Student: The target is the flagellar assembly protein FliW from Aquipuribacter, with this sequence: MSVMTEETTLTGGRAVQLVHPLPGLPGVTRYRLRGLDEAGVLFTLDSEEGEAVEVSLLLAAPWAFFPDYAPVLSDEDVDLLGLSRAEDALLFVVLTAGETAAGSTANLLAPVVVNQVDDRAVQVLLTGTELPVRAPLAAAA

The starting binder is a nanobody: EVQLVESGGGLVQAGESLRLSCAASGSSGGYLLMGWYRQPPGKQREGVAAILFFGSTVYAESVKGRFAISKANAKNTVYLQMNSLRPEDTAVYYCKVIVDGLGYWGQGTQVTVSS

Backbone model:
Amino acid sequence: MSVMTEETTLTGGRAVQLVHPLPGLPGVTRYRLRGLDEAGVLFTLDSEEGEAVEVSLLLAAPWAFFPDYAPVLSDEDVDLLGLSRAEDALLFVVLTAGETAAGSTANLLAPVVVNQVDDRAVQVLLTGTELPVRAPLAAAA
Amino acid sequence: EVQLVESGGGLVQAGESLRLSCAASGSSGGYLLMGWYRQPPGKQREGVAAILFFGSTVYAESVKGRFAISKANAKNTVYLQMNSLRPEDTAVYYCKVIVDGLGYWGQGTQVTVSS
């Protein structure tokens, strides 16, 4: 795994292919994942197909905000992603703007997981857990 | 619906400063990200700087310490102060905002830094 500037730069990014479209966005499966910062914490996920308007999501590497977050992928999700090794999985949480005074939140129940070997991705739903859909970013630096 | 108007580009000498602005309209607020990207000649578009909704700023390593991003909330306007410009900063600079999971780009403004 490389921690060089290519993974932390805002240039280029990597094309990712969602196995299933995101909820509410049918037919859109090709995206580009771009880093925003040198520490490798913040990313955008931008659609590269679709009709009128670019889908653009802000993602975070969860280790920066939720150091205890350690989801276990089901066998079904491992198969969908084609993962051979756990270290091939890149884990991201989708950020949402909260109400004005409360700040933003992260969806810990449904992380986006990318297989870094072939750039296939799935938004995984961690059913059977008590993980929140709107976790506050209060632990953020 | 969201419209972005960029301004402030131009031709400058190495070592000089330039300030870009981008005024956003067509949304009642709630910008998750407001930032600047650039496309150097013959290269892919790259990120330069962004302000996140919680006020944190992020910068590309190549501009850190030389560029400063700021926002005027009352005007929904983001600024990029570019100091100590170098020829390698030559690029078309694009404003980007994210609102409600959708990304919007400005048309771009040329910045040319001659030696």

Tutor: Every structure and binding outcome we discuss is computed, not measured.

Student: My colleague expects S28T, numbering straight along the chain, to weaken binding. Is that the prediction?

Tutor: No, predicted binding is comparable. Neither serine nor threonine at this CDR1 position keeps a steady contact with FliW. The starting sequence remains our working design.

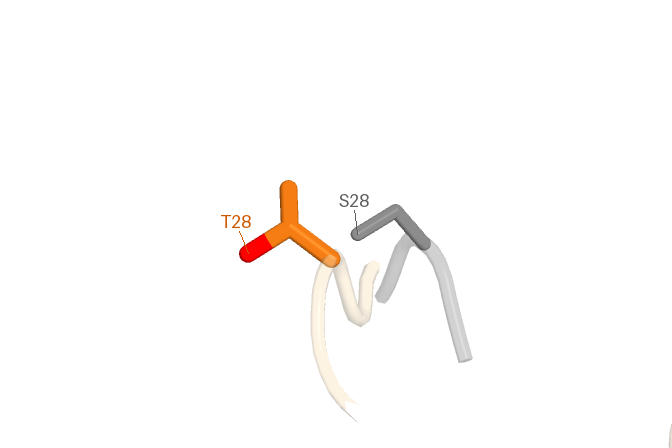
S28T, with no target residue near enough to draw; close-ups show old side chains in gray, new ones in orange and target residues in blue. Dashes in these pictures mark polar contacts in a single prediction; a bond that most other predictions lack is treated as absent in the text.

Student: True or false: with G103F, the nanobody is predicted to bind less well.

Tutor: True, far less well. Gly103 in CDR3 forms a backbone-to-backbone hydrogen bond with FliW's Glu54. With phenylalanine, no reliable binding arrangement emerges. The ring may fit poorly beside that pairing.

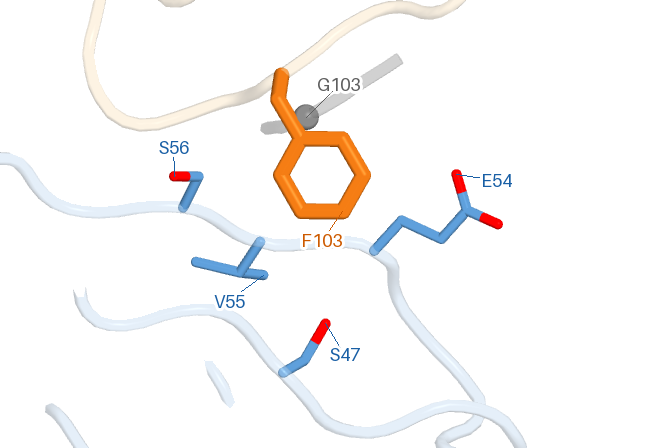
G103F with target Ser47, Glu54, Val55 and Ser56.

Student: Does G103Y compromise predicted binding?

Tutor: Yes, severely. Again the nanobody cannot be placed with confidence. Tyrosine's hydroxyl apparently does nothing to make a ring acceptable where glycine pairs with the target backbone.

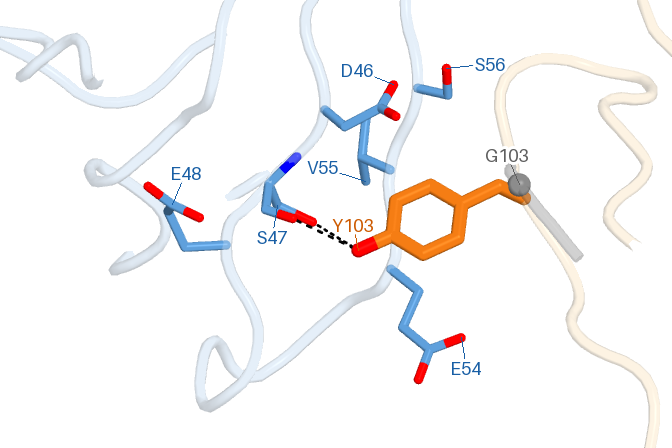
G103Y with target Asp46, Ser47, Glu48 and Glu54 through Ser56.

Student: Is V58H expected to increase affinity?

Tutor: No, little change is expected. Val58 in CDR2 rests against the target's Leu36 and Asp37, while histidine touches Asp37 and Leu42. Trading one leucine for another may be an even exchange. We keep valine.

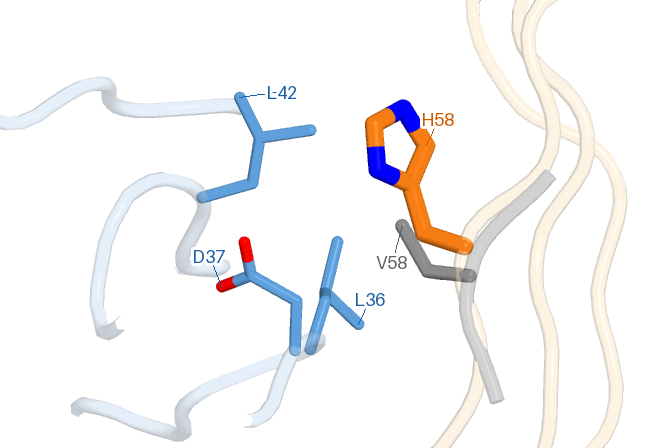
V58H with target Leu36, Asp37 and Leu42.

Student: My colleague thinks the I98H candidate binds more poorly. Do the predictions agree?

Tutor: Yes, and by a wide margin. Ile98 in CDR3 lies against FliW's Ser56, and histidine leaves the complex without a dependable arrangement. A flat, polar ring probably substitutes badly for a branched hydrocarbon here.

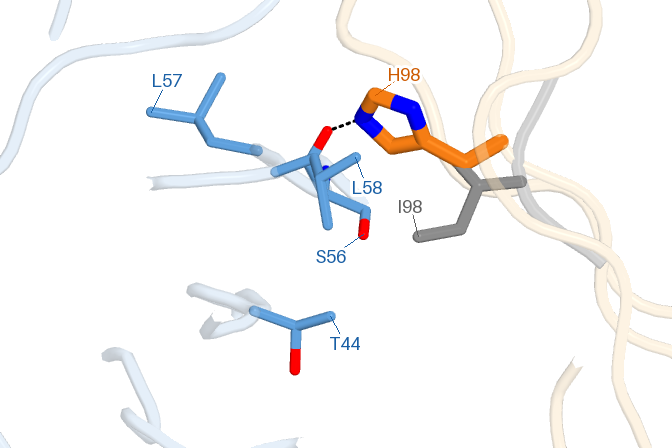
I98H with target Thr44, Ser56, Leu57 and Leu58.

Student: True or false: K96H lowers predicted affinity.

Tutor: True. Lys96 in CDR3 forms salt bridges with the target's Asp46 and Glu54 and a hydrogen bond with Ser56. Histidine, shorter and mostly uncharged, seems unable to replace it, and the binding position becomes uncertain.

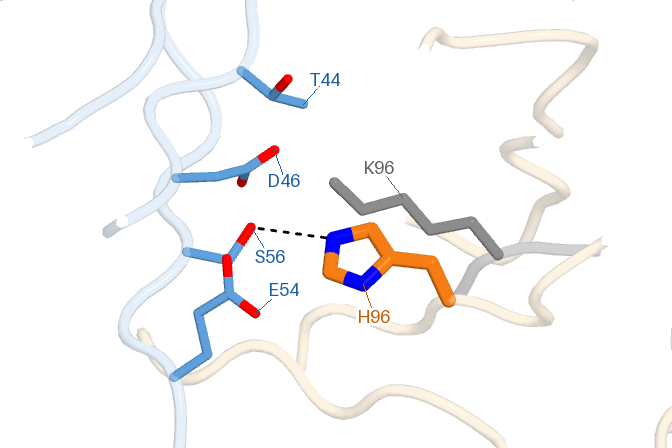
K96H with target Thr44, Asp46, Glu54 and Ser56.

Student: Does L32W compromise binding in the model?

Tutor: No, it roughly matches the working design. Leu32 in CDR1 touches FliW's Leu58 and Ala97. Tryptophan meets Thr96 and Ala97, while the binder's Phe53 picks up Leu58. The bulk seems only to redistribute contacts, and leucine stays.

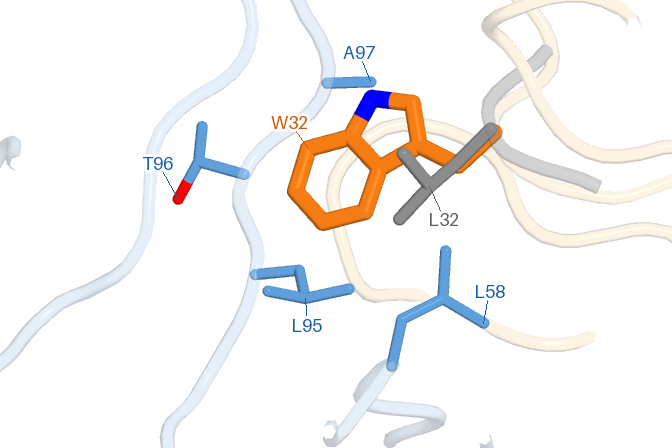
L32W with target Leu58, Leu95, Thr96 and Ala97.

Student: Is K96S expected to increase affinity?

Tutor: No, a large decrease is expected, with no trustworthy placement on FliW. Serine has neither lysine's reach nor its charge. Together with histidine, this suggests that the acidic patch of Asp46 and Glu54 favors a long, positive partner.

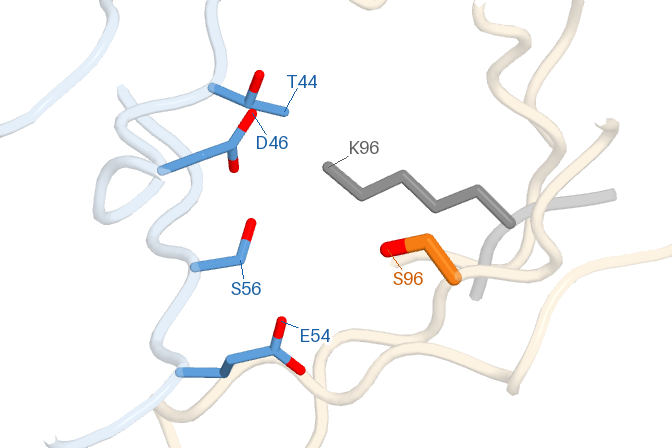
K96S with target Thr44, Asp46, Glu54 and Ser56.

Student: Is my colleague right to expect poorer binding from L33F?

Tutor: No, it is predicted to bind more strongly. Leu33 in CDR1 only grazes the target's Leu36, Thr44 and Leu58, whereas phenylalanine settles against Leu36 and Thr44. The binder's Leu32 also gains Thr96, and Phe53 gains Leu58 and Leu95. The ring probably fills space that leucine leaves open. This becomes the working design.

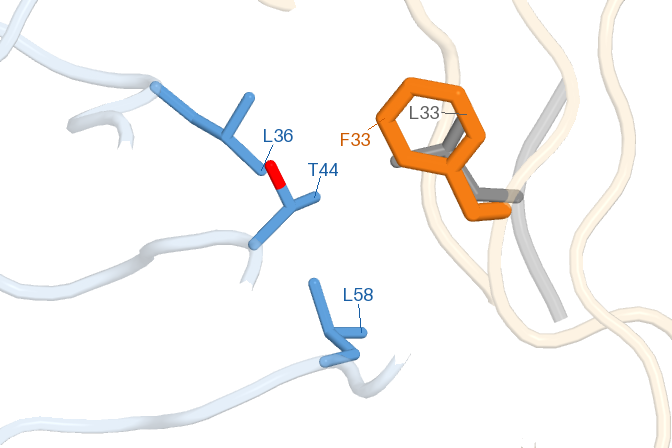
L33F with target Leu36, Thr44 and Leu58.

Student: True or false: adding F54N weakens predicted binding.

Tutor: False, it strengthens it. Phe54 in CDR2 leans on FliW's Leu42, while asparagine merely brushes Leu42 and Ala101. The binder's Phe53 takes over Leu42, Phe33 reaches Leu10, and its Glu61 no longer sits near the like-charged target Glu38. Some contacts disappear, including binder Tyr104 with Val53, but the nanobody may seat better overall. We carry F54N forward.

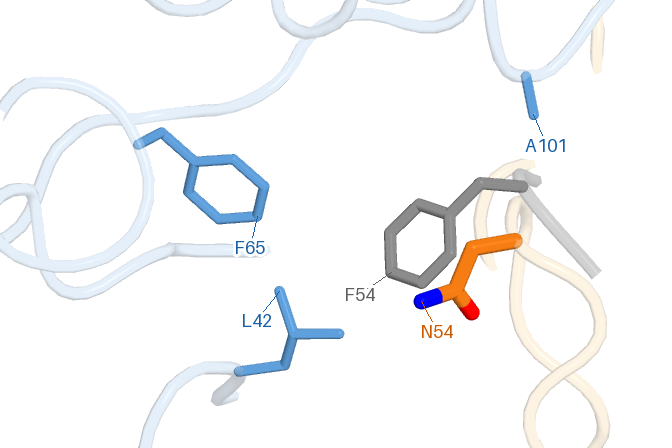
F54N with target Leu42, Phe65 and Ala101.

Student: Does V58A compromise predicted binding?

Tutor: Yes, it does. Val58 now touches the target's Leu10 and Leu36. Alanine touches both too, but the binder's Phe33 loses Leu10 and Phe53 loses Ser104. Since the larger histidine is tolerated in the starting design, this spot may need some bulk to support its neighbors. Valine stays.

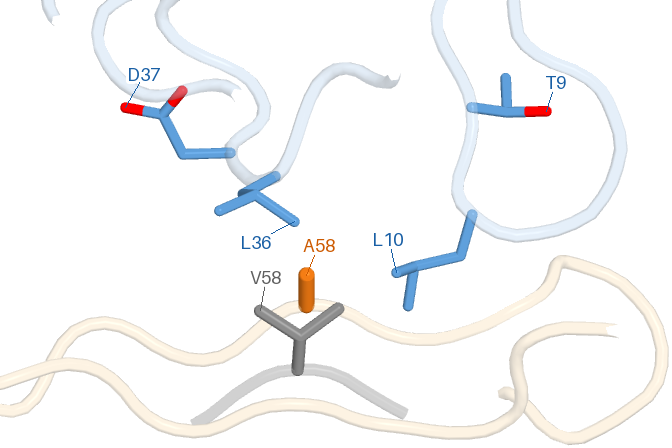
V58A with target Thr9, Leu10, Leu36 and Asp37.

Student: Is L32A expected to increase affinity?

Tutor: Yes, an increase is expected. Leu32 by now contacts FliW's Leu58, Leu95, Thr96 and Ala97. Alanine keeps only Leu58, and the binder's Phe53 loses Leu42, so the contacts do not explain the gain. With tryptophan neutral earlier, simple crowding is not a convincing reason either. L32A joins the working design.

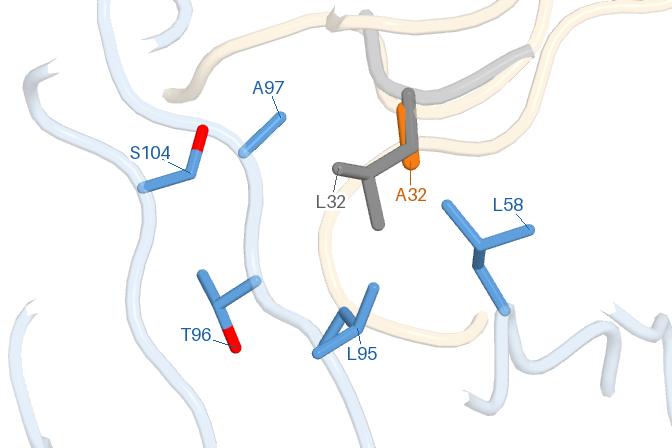
L32A with target Leu58, Leu95, Thr96, Ala97 and Ser104.

Student: My colleague suspects that G103R weakens binding. What is the prediction?

Tutor: Binding comes out comparable. Arginine preserves glycine's backbone bond to FliW's Glu54, adds a salt bridge to it, and hydrogen-bonds to Ser47 and the Val55 backbone. However, the binder's Lys96 loses its salt bridges, so arginine may simply take over the acidic patch. Its flexibility could explain why it fits where rings apparently do not, though the surrounding design also differs. We keep glycine.

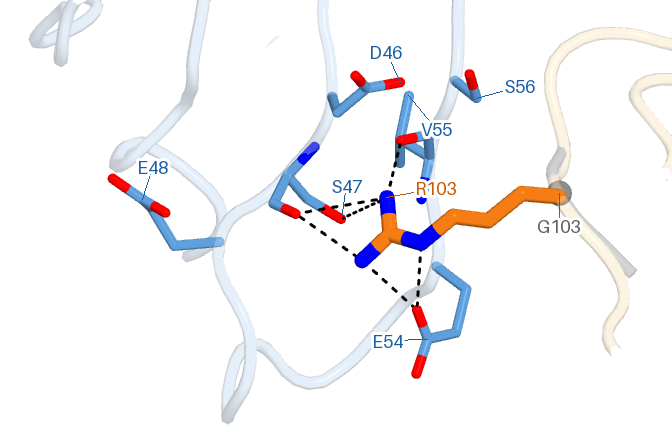
G103R with target Asp46, Ser47, Glu48 and Glu54 through Ser56.

Student: True or false: with G30L, predicted binding falls below that of the working design.

Tutor: True. Gly30 in CDR1 hardly reaches the target's Ala97 and Gly98, while leucine presses against both and Glu99. Elsewhere, the binder's Phe33 and Ala50 lose Leu10, and framework Gly47 loses its backbone hydrogen bond to Thr11. The new contacts may shift the nanobody away from more useful ones. Glycine stays.

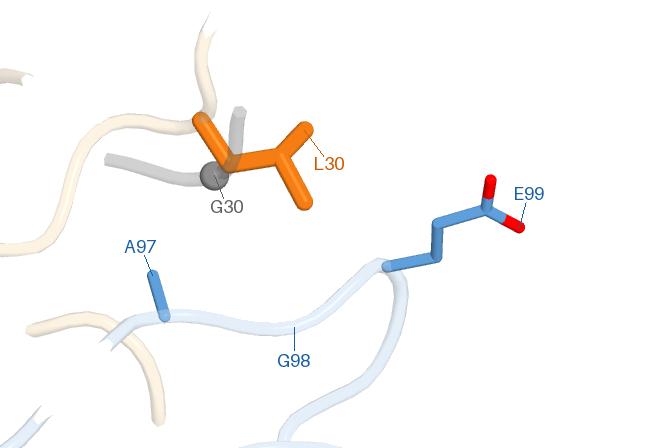
G30L with target Ala97, Gly98 and Glu99.

Student: Does going back with F33L compromise predicted binding?

Tutor: Yes. Phe33 sits against FliW's Leu10 and Thr44, whereas leucine only skims Leu36 and Thr44, and the binder's Gly47 loses its bond to Thr11. A salt bridge from binder Lys64 to Glu38 evidently does not compensate. We keep the ring, which still appears to fill this space better.

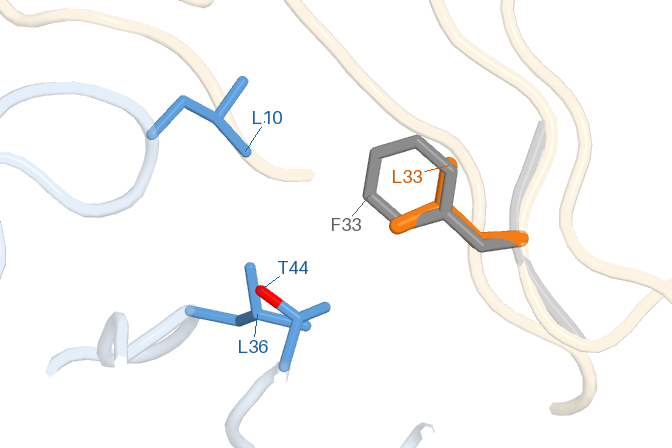
F33L with target Leu10, Leu36 and Thr44.

Student: Is A50Y expected to increase affinity?

Tutor: No, a decrease is expected. Ala50 in CDR2 touches the target's Leu10. Tyrosine adds Leu36, but the binder's Phe33 loses Leu10 and Thr44, and Gly47 loses its bond to Thr11. The rings may compete for the same space, so alanine stays.

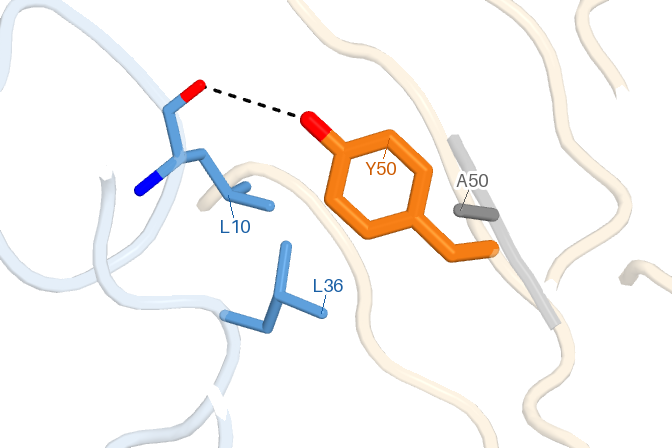
A50Y with target Leu10 and Leu36.

Student: Which design is best overall?

Tutor: The one carrying L33F, F54N and L32A. It is predicted to bind far better than the start, with a confidently modelled interface: EVQLVESGGGLVQAGESLRLSCAASGSSGGYAFMGWYRQPPGKQREGVAAILFNGSTVYAESVKGRFAISKANAKNTVYLQMNSLRPEDTAVYYCKVIVDGLGYWGQGTQVTVSS

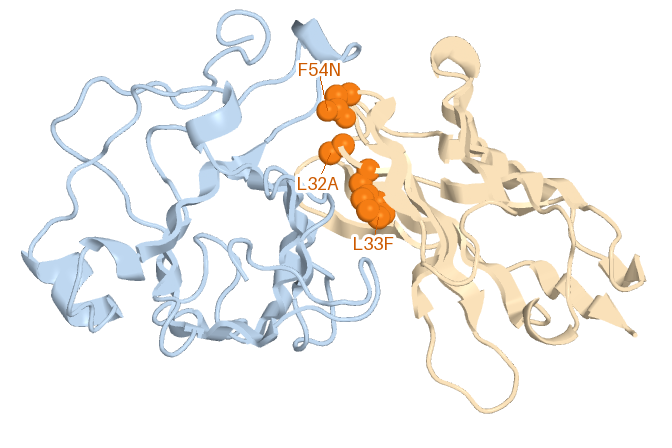
The final complex, with the target in pale blue, the binder in pale orange and the changed side chains as orange spheres.

Student: What does FliW want from a binder?

Tutor: The predictions favor a polar anchor beside a largely nonpolar patch. In CDR3, the long, positive Lys96 meets the target's Asp46, Glu54 and Ser56, and the aliphatic Ile98 lies against Ser56. The binder's Gly101 and Gly103 pair with the backbone of Ser56 and Glu54, while its Trp105 hydrogen-bonds to Glu54.

On the nonpolar side, they favor phenylalanine at binder position 33, against FliW's Leu10 and Thr44. The binder's Leu52 and Val58 cover Leu42, Leu36 and Leu10 between them, and Phe53 spans a surface that includes Leu58, Leu95 and Leu137. Alanine is preferred at binder position 32 and asparagine at 54.

In the binder, the predictions argue against histidine or serine at 96, histidine at 98, aromatic rings at 103, alanine at 58, and bulk at 30 or 50. Extra contact from one side chain can cost its neighbors theirs, so judge each mutation by the whole interface.